Interviewer: What is the target?

Designer: A Poribacteria protein, or possibly one domain of it, annotated as containing the N-terminal domain of the restriction protein Mrr.

Interviewer: And the site?

Designer: Mostly short strands and neighbouring loops. All structures and binding effects here are computed, not measured, and may be mistaken.

Interviewer: The target sequence is: MDNPHKYVGLPFTPLMAQELILELFGGQAAGKEEIAGIVEETHLKRGGNQPRSLQHPITRALTLLKQTGLAENPIPGFWSIRSNKSEDVGKD

The starting binder, a nanobody numbered sequentially along its chain, is: QVQLQESGGGLVQAGGSLRLSCAASGNTFSINTMGWYRQAPGKEREFVAAISRSGSTYYADSVKGRFTISRDNAKNTVYLQMNSLKPEDTAVYYCASYPNNYWGQGTQVTVSS

Here is the predicted structure of the unmutated complex.
Amino acid sequence: MDNPHKYVGLPFTPLMAQELILELFGGQAAGKEEIAGIVEETHLKRGGNQPRSLQHPITRALTLLKQTGLAENPIPGFWSIRSNKSEDVGKD
Amino acid sequence: QVQLQESGGGLVQAGGSLRLSCAASGNTFSINTMGWYRQAPGKEREFVAAISRSGSTYYADSVKGRFTISRDNAKNTVYLQMNSLKPEDTAVYYCASYPNNYWGQGTQVTVSS
């Protein structure tokens, strides 16, 4: 919410969803529906265009994050998102 | 910073029960989700269960119906009730908190046949 104009006129894409997931859920774990809801709400509050479909961009973003090692899906519907900070001695 | 202290591990016969506890301390206001992972010798760490602040629960298929995760938000403590234990459940059980993926030191659970 720092810049309510950050996404003015922009569509909700998998790349934007990836950015938002890392920003909002980095170092966290949550259900897919919670992630989708908060990410969409943030996109809209920052002036972004209403998405045609929430599920496709979020699902694609999570899949891409998993493929690059930035997310895990240990069971269906539950996602752990990696933080880029090296704060945790117990995690590599 | 968050510190996690696991307890409740031990030796139990197959078919028995144990209850694990994990108390969180330090700056706990931001903790949303807490969970349990386990690691047996020579194996990768695997997800066991998680519970959100609002009480939504998630379980690995291998423990569904046998394990129950719960939390006491007033104490910043999460519990893992383990019933119908099997030798395959033998592992070090680690508590984790989110955000920031803090981990405790682990508690050994050994299930003898």

Take p.Ser30Lys in CDR1, with p.Ser52Val and p.Tyr58Phe in CDR2. Any binding benefit?

Designer: The start has no reliable placement, so its contacts are unknown. Yes, a predicted benefit, and this becomes the working design. Phe58 rests against target Gly31, Ile75 and Phe78, Val52 grazes target Ala30 and Phe78, and Lys30 makes no lasting contact. Greasier side chains may suit this nonpolar patch, though no single edit can take the credit.

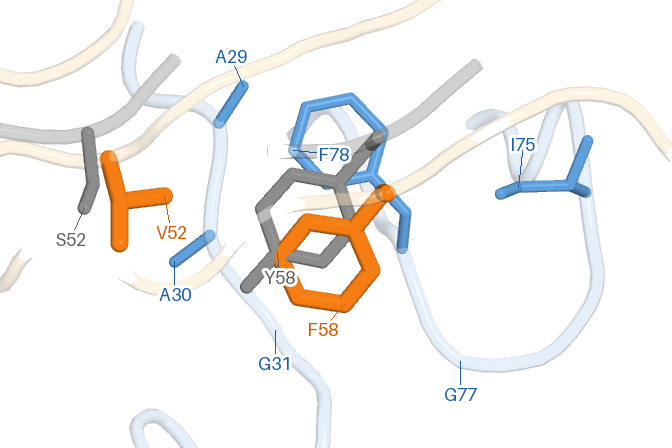
Binder edits p.Tyr58Phe and p.Ser52Val near target Ala30, Gly31, Ile75 and Phe78, with old side chains gray, new ones orange and target residues blue. Dashes in these pictures mark polar contacts in a single prediction; the text goes by what most predictions agree on, which may be fewer bonds.

Interviewer: Would p.Phe58Arg, with p.Tyr98Thr and p.Pro99Thr in CDR3, be a gain or a loss?

Designer: Phe58 covers that patch, Tyr98 meets target Gln28 and Ala29, and Pro99 meets Gln28. A large predicted loss. The mutant has no dependable pose, perhaps because three rings give way to polar groups.

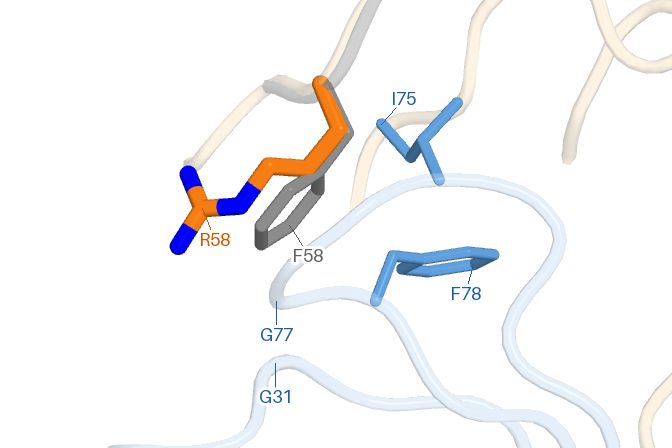
The p.Phe58Arg edit, overlaid on the earlier pose, near target Gly31, Ile75 and Phe78.

Interviewer: If a mutant with p.Ala50Val, p.Tyr98Met and p.Tyr102Gln were built, would it beat the working design?

Designer: Ala50 in CDR2 touches target Phe78, Tyr98 lies on target Gln28 and Ala29, and Tyr102 in CDR3 brushes target Lys91. Probably not; it would fall far short. No clear placement emerges. Valine might crowd the target's ring, but the edits can't be separated.

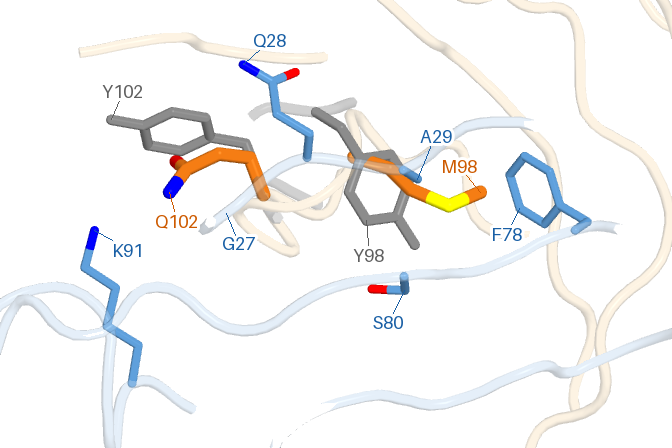
Edits p.Tyr98Met and p.Tyr102Gln, overlaid on the earlier pose, near target Gln28, Ala29 and Lys91.

Interviewer: In your view, is p.Tyr98Leu alone a gain or a loss?

Designer: It replaces the ring lying on target Gln28 and Ala29. Seemingly a large gain, and it becomes the working design. Leu98 contacts target Phe78, Val52 settles against target Ala29 and Phe78, and binder Asn32 hydrogen-bonds to the target's Gly27 backbone. Binder Thr33 loses its backbone bond to Ala29 and its contact with Phe78, while Phe58 leaves Ile75. The smaller nonpolar side chain probably lets the loops sit better around Phe78.

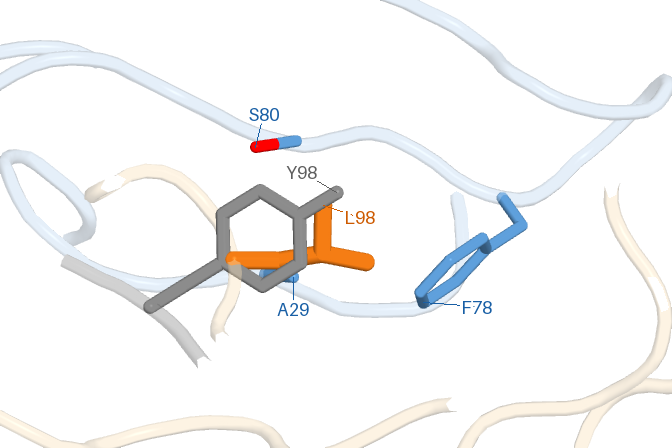
The p.Tyr98Leu edit near target Ala29, Phe78 and Ser80, with the old binder overlaid on the new pose.

Interviewer: Any benefit from p.Val52Phe?

Designer: Val52 sits against target Ala29 and Phe78. None; it's predicted to be a major liability. The binder has no settled position, suggesting too little room for a ring.

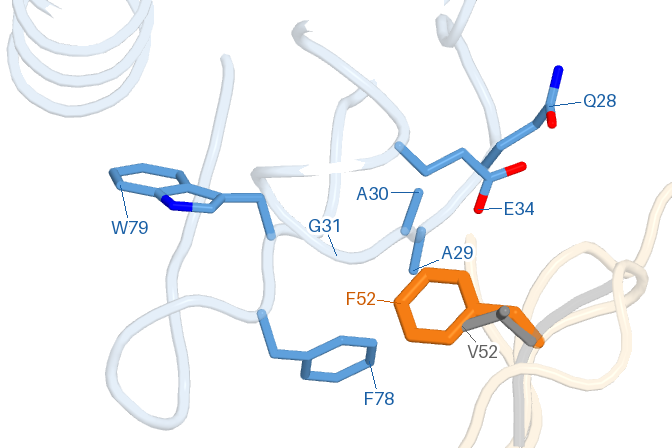
The p.Val52Phe edit, overlaid on the earlier pose, near target Ala29, Ala30 and Phe78.

Interviewer: Would p.Phe58Ile help or hurt?

Designer: Phe58 lies on target Gly31 and Phe78. It's expected to hurt badly, leaving no credible pose. Isoleucine is also hydrophobic, so the flat ring probably matters: it can lie across a glycine, which has no side chain in the way.

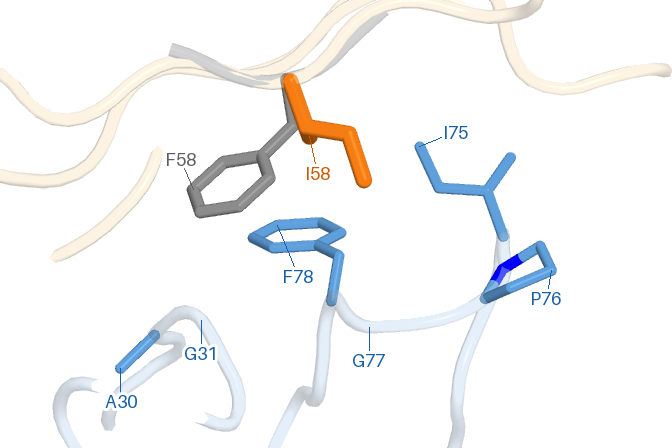
The p.Phe58Ile edit, overlaid on the earlier pose, near target Gly31, Ile75 and Phe78.

Interviewer: Would p.Lys30Ser, p.Asn32Arg and p.Phe58Tyr together beat the working design?

Designer: Lys30 has no steady partner, Asn32 in CDR1 bonds to the target's Gly27 backbone and touches Gln28, and Phe58 covers target Gly31 and Phe78. Probably not; the mutant would fall short. Neither Ser30 nor Arg32 holds a contact, while Tyr58 keeps the ring's contacts and adds a hydrogen bond to the Gly31 backbone. Losing position 32's contacts may outweigh that, though the blame isn't isolated.

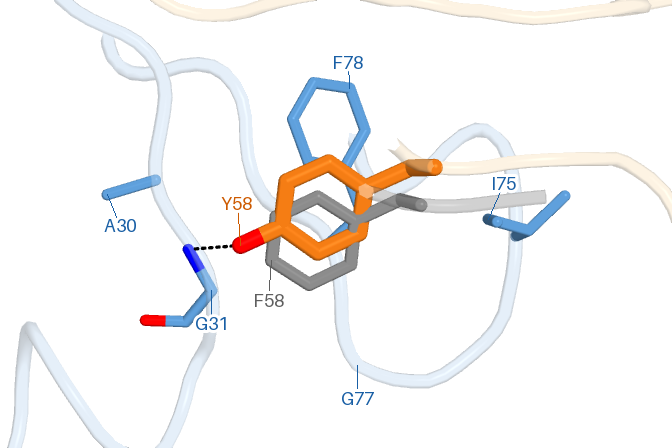
The p.Phe58Tyr edit near target Gly31 and Phe78.

Interviewer: Do you see p.Thr33Met as a gain or a loss?

Designer: Thr33, in CDR1, rests on target Ala29. Seemingly a heavy loss. Methionine keeps that contact and reaches target Ile75 and Phe78, but the binder shifts. Asn32 loses its backbone bond, and Pro99 leaves target Gly27 and Gln28. The longer side chain apparently gains contacts at its neighbours' expense.

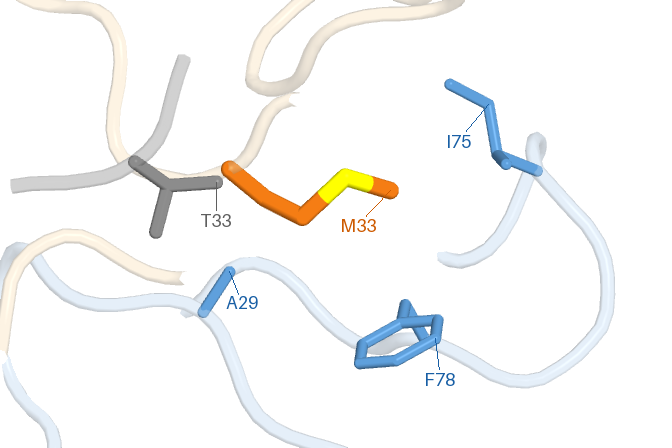
The p.Thr33Met edit near target Ala29, Ile75 and Phe78.

Interviewer: Does p.Pro99Leu bring any benefit?

Designer: Pro99 nestles among target Gly27, Gln28, Ser80, Ile81 and Arg82. None; the prediction is much worse, with no reliable docking. Proline is compact and restricts the backbone, and leucine probably can't reproduce that fit.

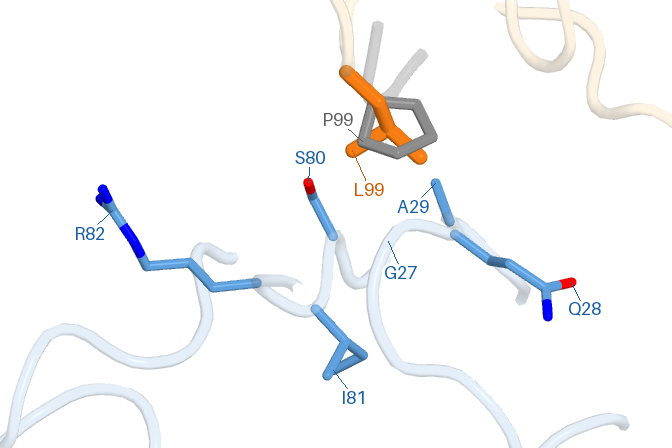
The p.Pro99Leu edit near target Gly27, Gln28, Ser80, Ile81 and Arg82.

Interviewer: And p.Pro99Ile, gain or loss?

Designer: It removes the same ring from the same niche. A large predicted loss, again without a clear pose. Branching near the backbone limits flexibility, but apparently doesn't substitute for proline's shape.

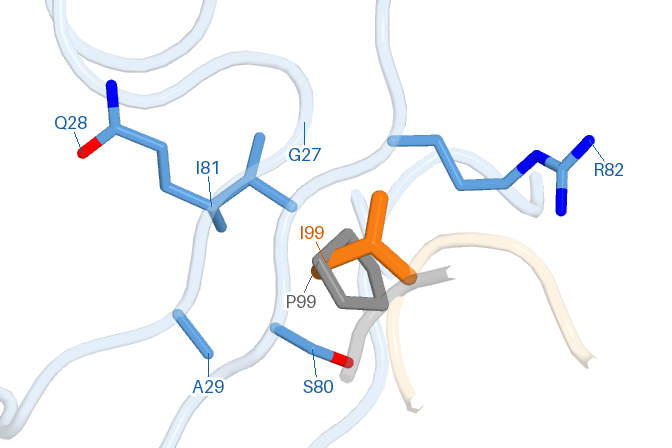
The p.Pro99Ile edit near target Gly27, Gln28, Ser80, Ile81 and Arg82.

Interviewer: Would a mutant with p.Ala50Val, p.Val52Ile and p.Leu98Ile come out ahead?

Designer: All three original residues touch target Phe78, and Val52 also meets Ala29. Probably not; it would trail badly. Its placement is uncertain. These conservative edits together add bulk and move a branch around one ring, which may overcrowd it.

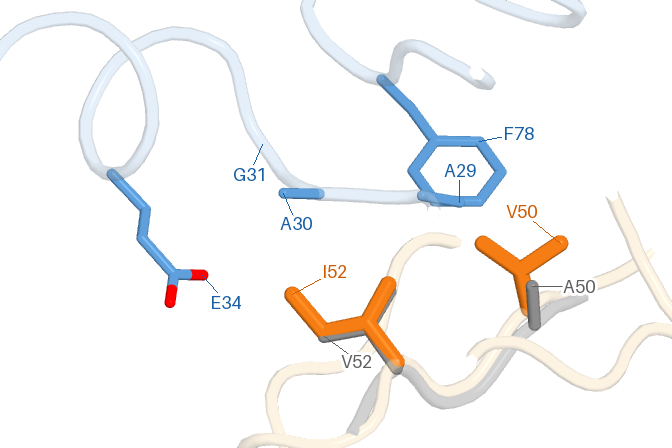
Edits p.Val52Ile and p.Ala50Val, overlaid on the earlier pose, near target Ala29, Ala30 and Phe78.

Interviewer: How do you judge p.Asn32Ser, p.Ala50Gly and p.Leu98Pro together?

Designer: Asn32 engages target Gly27 and Gln28, while Ala50 and Leu98 meet target Phe78. Seemingly a loss. Ser32 only skims Gln28, Gly50 has no stable contact, and Pro98 grazes target Ser80. Binder Thr33 and Asn100 gain bonds to the target backbone at Ala29 and Gly27 respectively, and Val52 reaches target Ala30. That probably can't repay the thinner packing around Phe78.

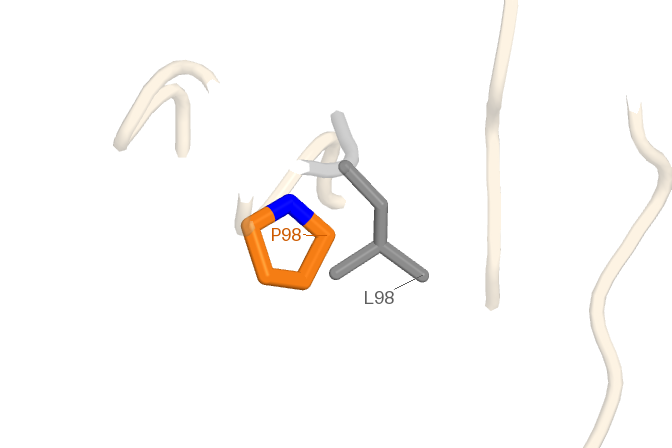
The p.Leu98Pro edit, with the old binder overlaid on the new pose and no target residue close enough to draw.

Interviewer: Any benefit from p.Val52Ser?

Designer: That undoes the valine touching target Ala29 and Phe78. None; it's a serious predicted liability, with no trustworthy pose. Serine may be too small to fill the space, which suggests valine matters in this design.

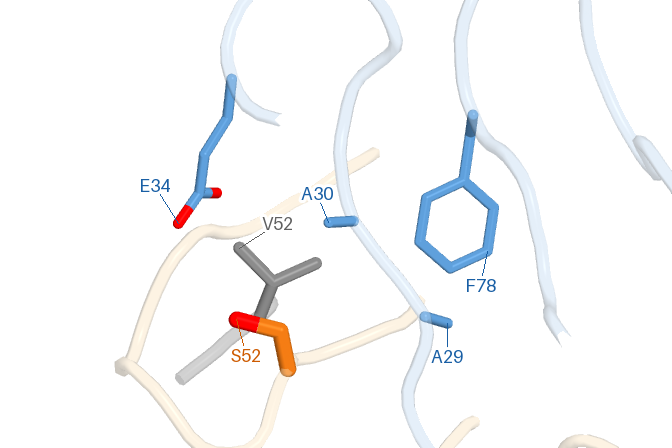
The p.Val52Ser edit near target Ala29, Ala30 and Phe78.

Interviewer: Would p.Ser54Asn be a gain or a loss?

Designer: Ser54, in CDR2, lightly touches Glu34 on a target helix. A large computed loss. Asn54 hydrogen-bonds to Glu34 and Thr33 to the target's Ala29 backbone, but Asn32 loses its bond and Val52 leaves Ala29. The larger residue may nudge CDR2 out of place, though the contacts don't explain so big a drop.

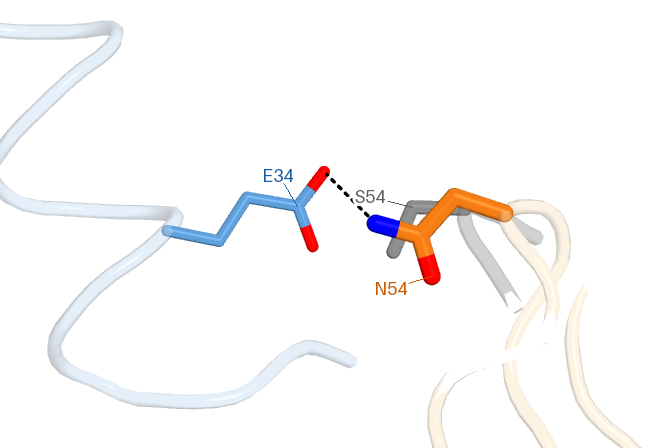
The p.Ser54Asn edit beside target Glu34.

Interviewer: If built, would p.Val52Glu beat the working design?

Designer: It replaces the valine against target Ala29 and Phe78. Probably not; it would fall well short. No convincing pose appears. A longer, negative side chain likely fits poorly on that nonpolar surface, and target Glu34 nearby could repel it.

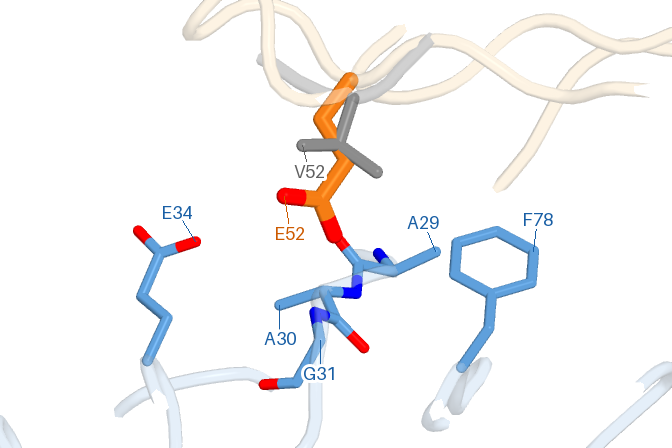
The p.Val52Glu edit, overlaid on the earlier pose, near target Ala29, Glu34 and Phe78.

Interviewer: What's your view of p.Ala50Met?

Designer: Ala50's methyl group meets target Phe78. Seemingly a large loss, with no definite placement. There may be room for little more than a methyl, which would also fit the mutants that carried valine here.

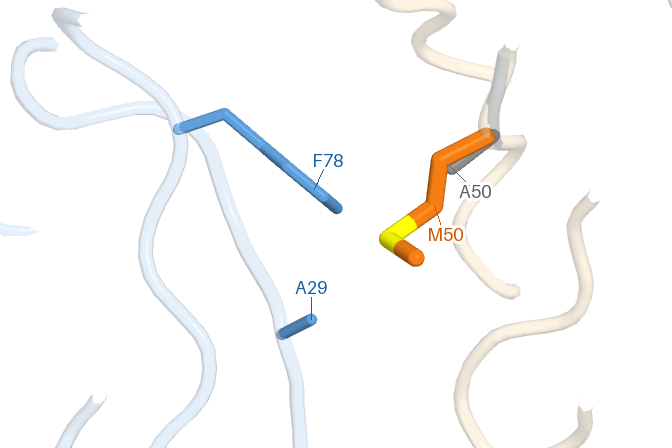
The p.Ala50Met edit, overlaid on the earlier pose, near target Ala29 and Phe78.

Interviewer: Is there any benefit from p.Val52Asn?

Designer: Again, valine's partners are target Ala29 and Phe78. No benefit and no harm predicted, so the working design keeps valine. Asn52 just brushes target Ala29 and Glu34. Binder Asn101, in CDR3, gains a hydrogen bond to target Arg82, while Asn32 loses its own. Asparagine is uncharged and near valine's size, so those properties may matter more than greasiness.

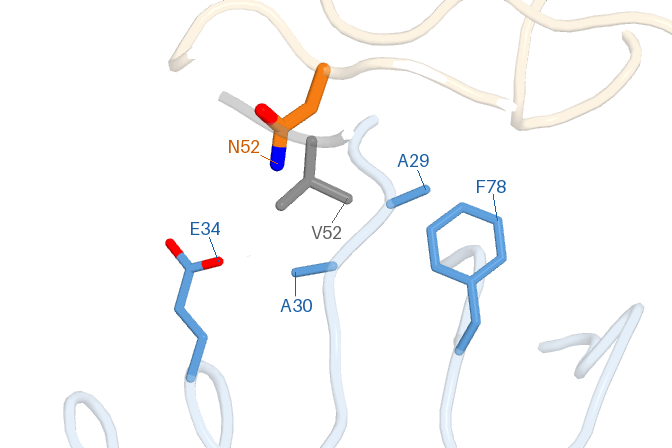
The p.Val52Asn edit near target Ala29, Glu34 and Phe78.

Interviewer: Gain or loss for p.Pro99Asp?

Designer: Pro99 contacts target Gly27, Gln28, Ser80, Ile81 and Arg82. A steep predicted loss, with the pose unresolved. Aspartate could in principle pair with Arg82, but as with leucine and isoleucine, losing proline's shape seems to dominate.

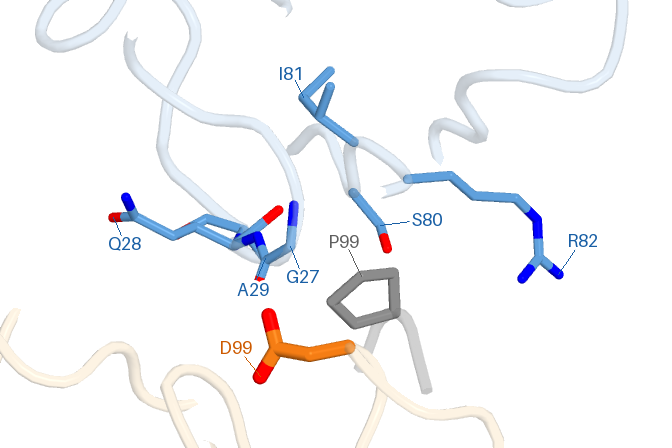
The p.Pro99Asp edit, overlaid on the earlier pose, near target Gly27, Gln28 and Arg82.

Interviewer: Would p.Asn32Lys beat the working design?

Designer: Asn32 bonds to the target's Gly27 backbone and leans on Gln28. Most likely, yes, and it becomes the working design. Lys32 keeps the Gln28 contact without the bond. Meanwhile Thr33 bonds to the target's Ala29 backbone, Val52 reaches target Ala30, and Asn101 bonds to target Arg82. Lysine's flexible chain may let its neighbours settle better; no salt bridge appears to explain the gain.

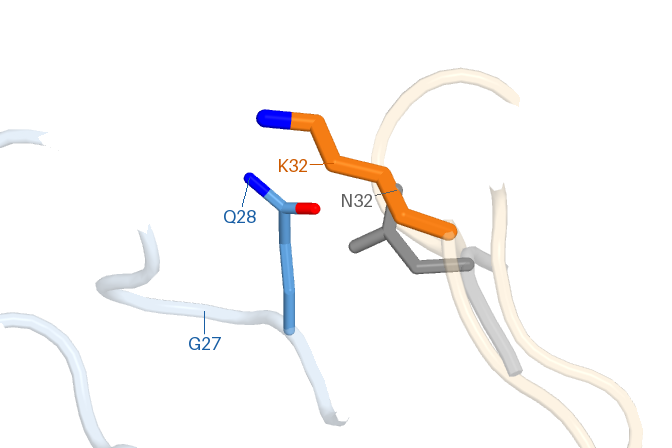
The p.Asn32Lys edit near target Gly27 and Gln28.

Interviewer: Which design is best overall?

Designer: That one, carrying p.Ser30Lys, p.Asn32Lys, p.Ser52Val, p.Tyr58Phe and p.Tyr98Leu. It has a confidently modelled interface and is predicted to bind far better than the start.

Its sequence is: QVQLQESGGGLVQAGGSLRLSCAASGNTFKIKTMGWYRQAPGKEREFVAAIVRSGSTFYADSVKGRFTISRDNAKNTVYLQMNSLKPEDTAVYYCASLPNNYWGQGTQVTVSS

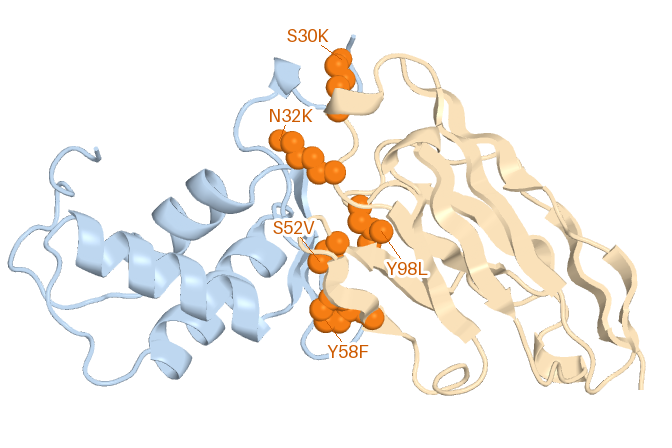
The final complex, with the target pale blue, the binder pale orange and side chains that differ from the start as orange spheres.

Interviewer: What does this target want from a binder?

Designer: The predictions favor a close nonpolar fit around target Phe78: small Ala50, mid-sized Val52, Leu98 and an aromatic ring at 58 that also covers target Gly31. The binder's framework Phe47 joins in, touching target Pro74, Ile75 and Phe78, though it was never varied. They also favor proline at 99, against target Gly27, Gln28, Ile81 and Arg82, and lysine at 32, along Gln28. Around these, binder Thr33, Ser54 and Asn101 form modelled hydrogen bonds to the target's Ala29 backbone, Glu34 and Arg82 respectively.

They disfavor extra bulk at binder positions 33, 50 and 54, and losing the ring at 58 or 99. At 52, asparagine is tolerated, but serine, glutamate and phenylalanine are not. Avoid chasing an added contact or hydrogen bond if it unsettles the surrounding fit.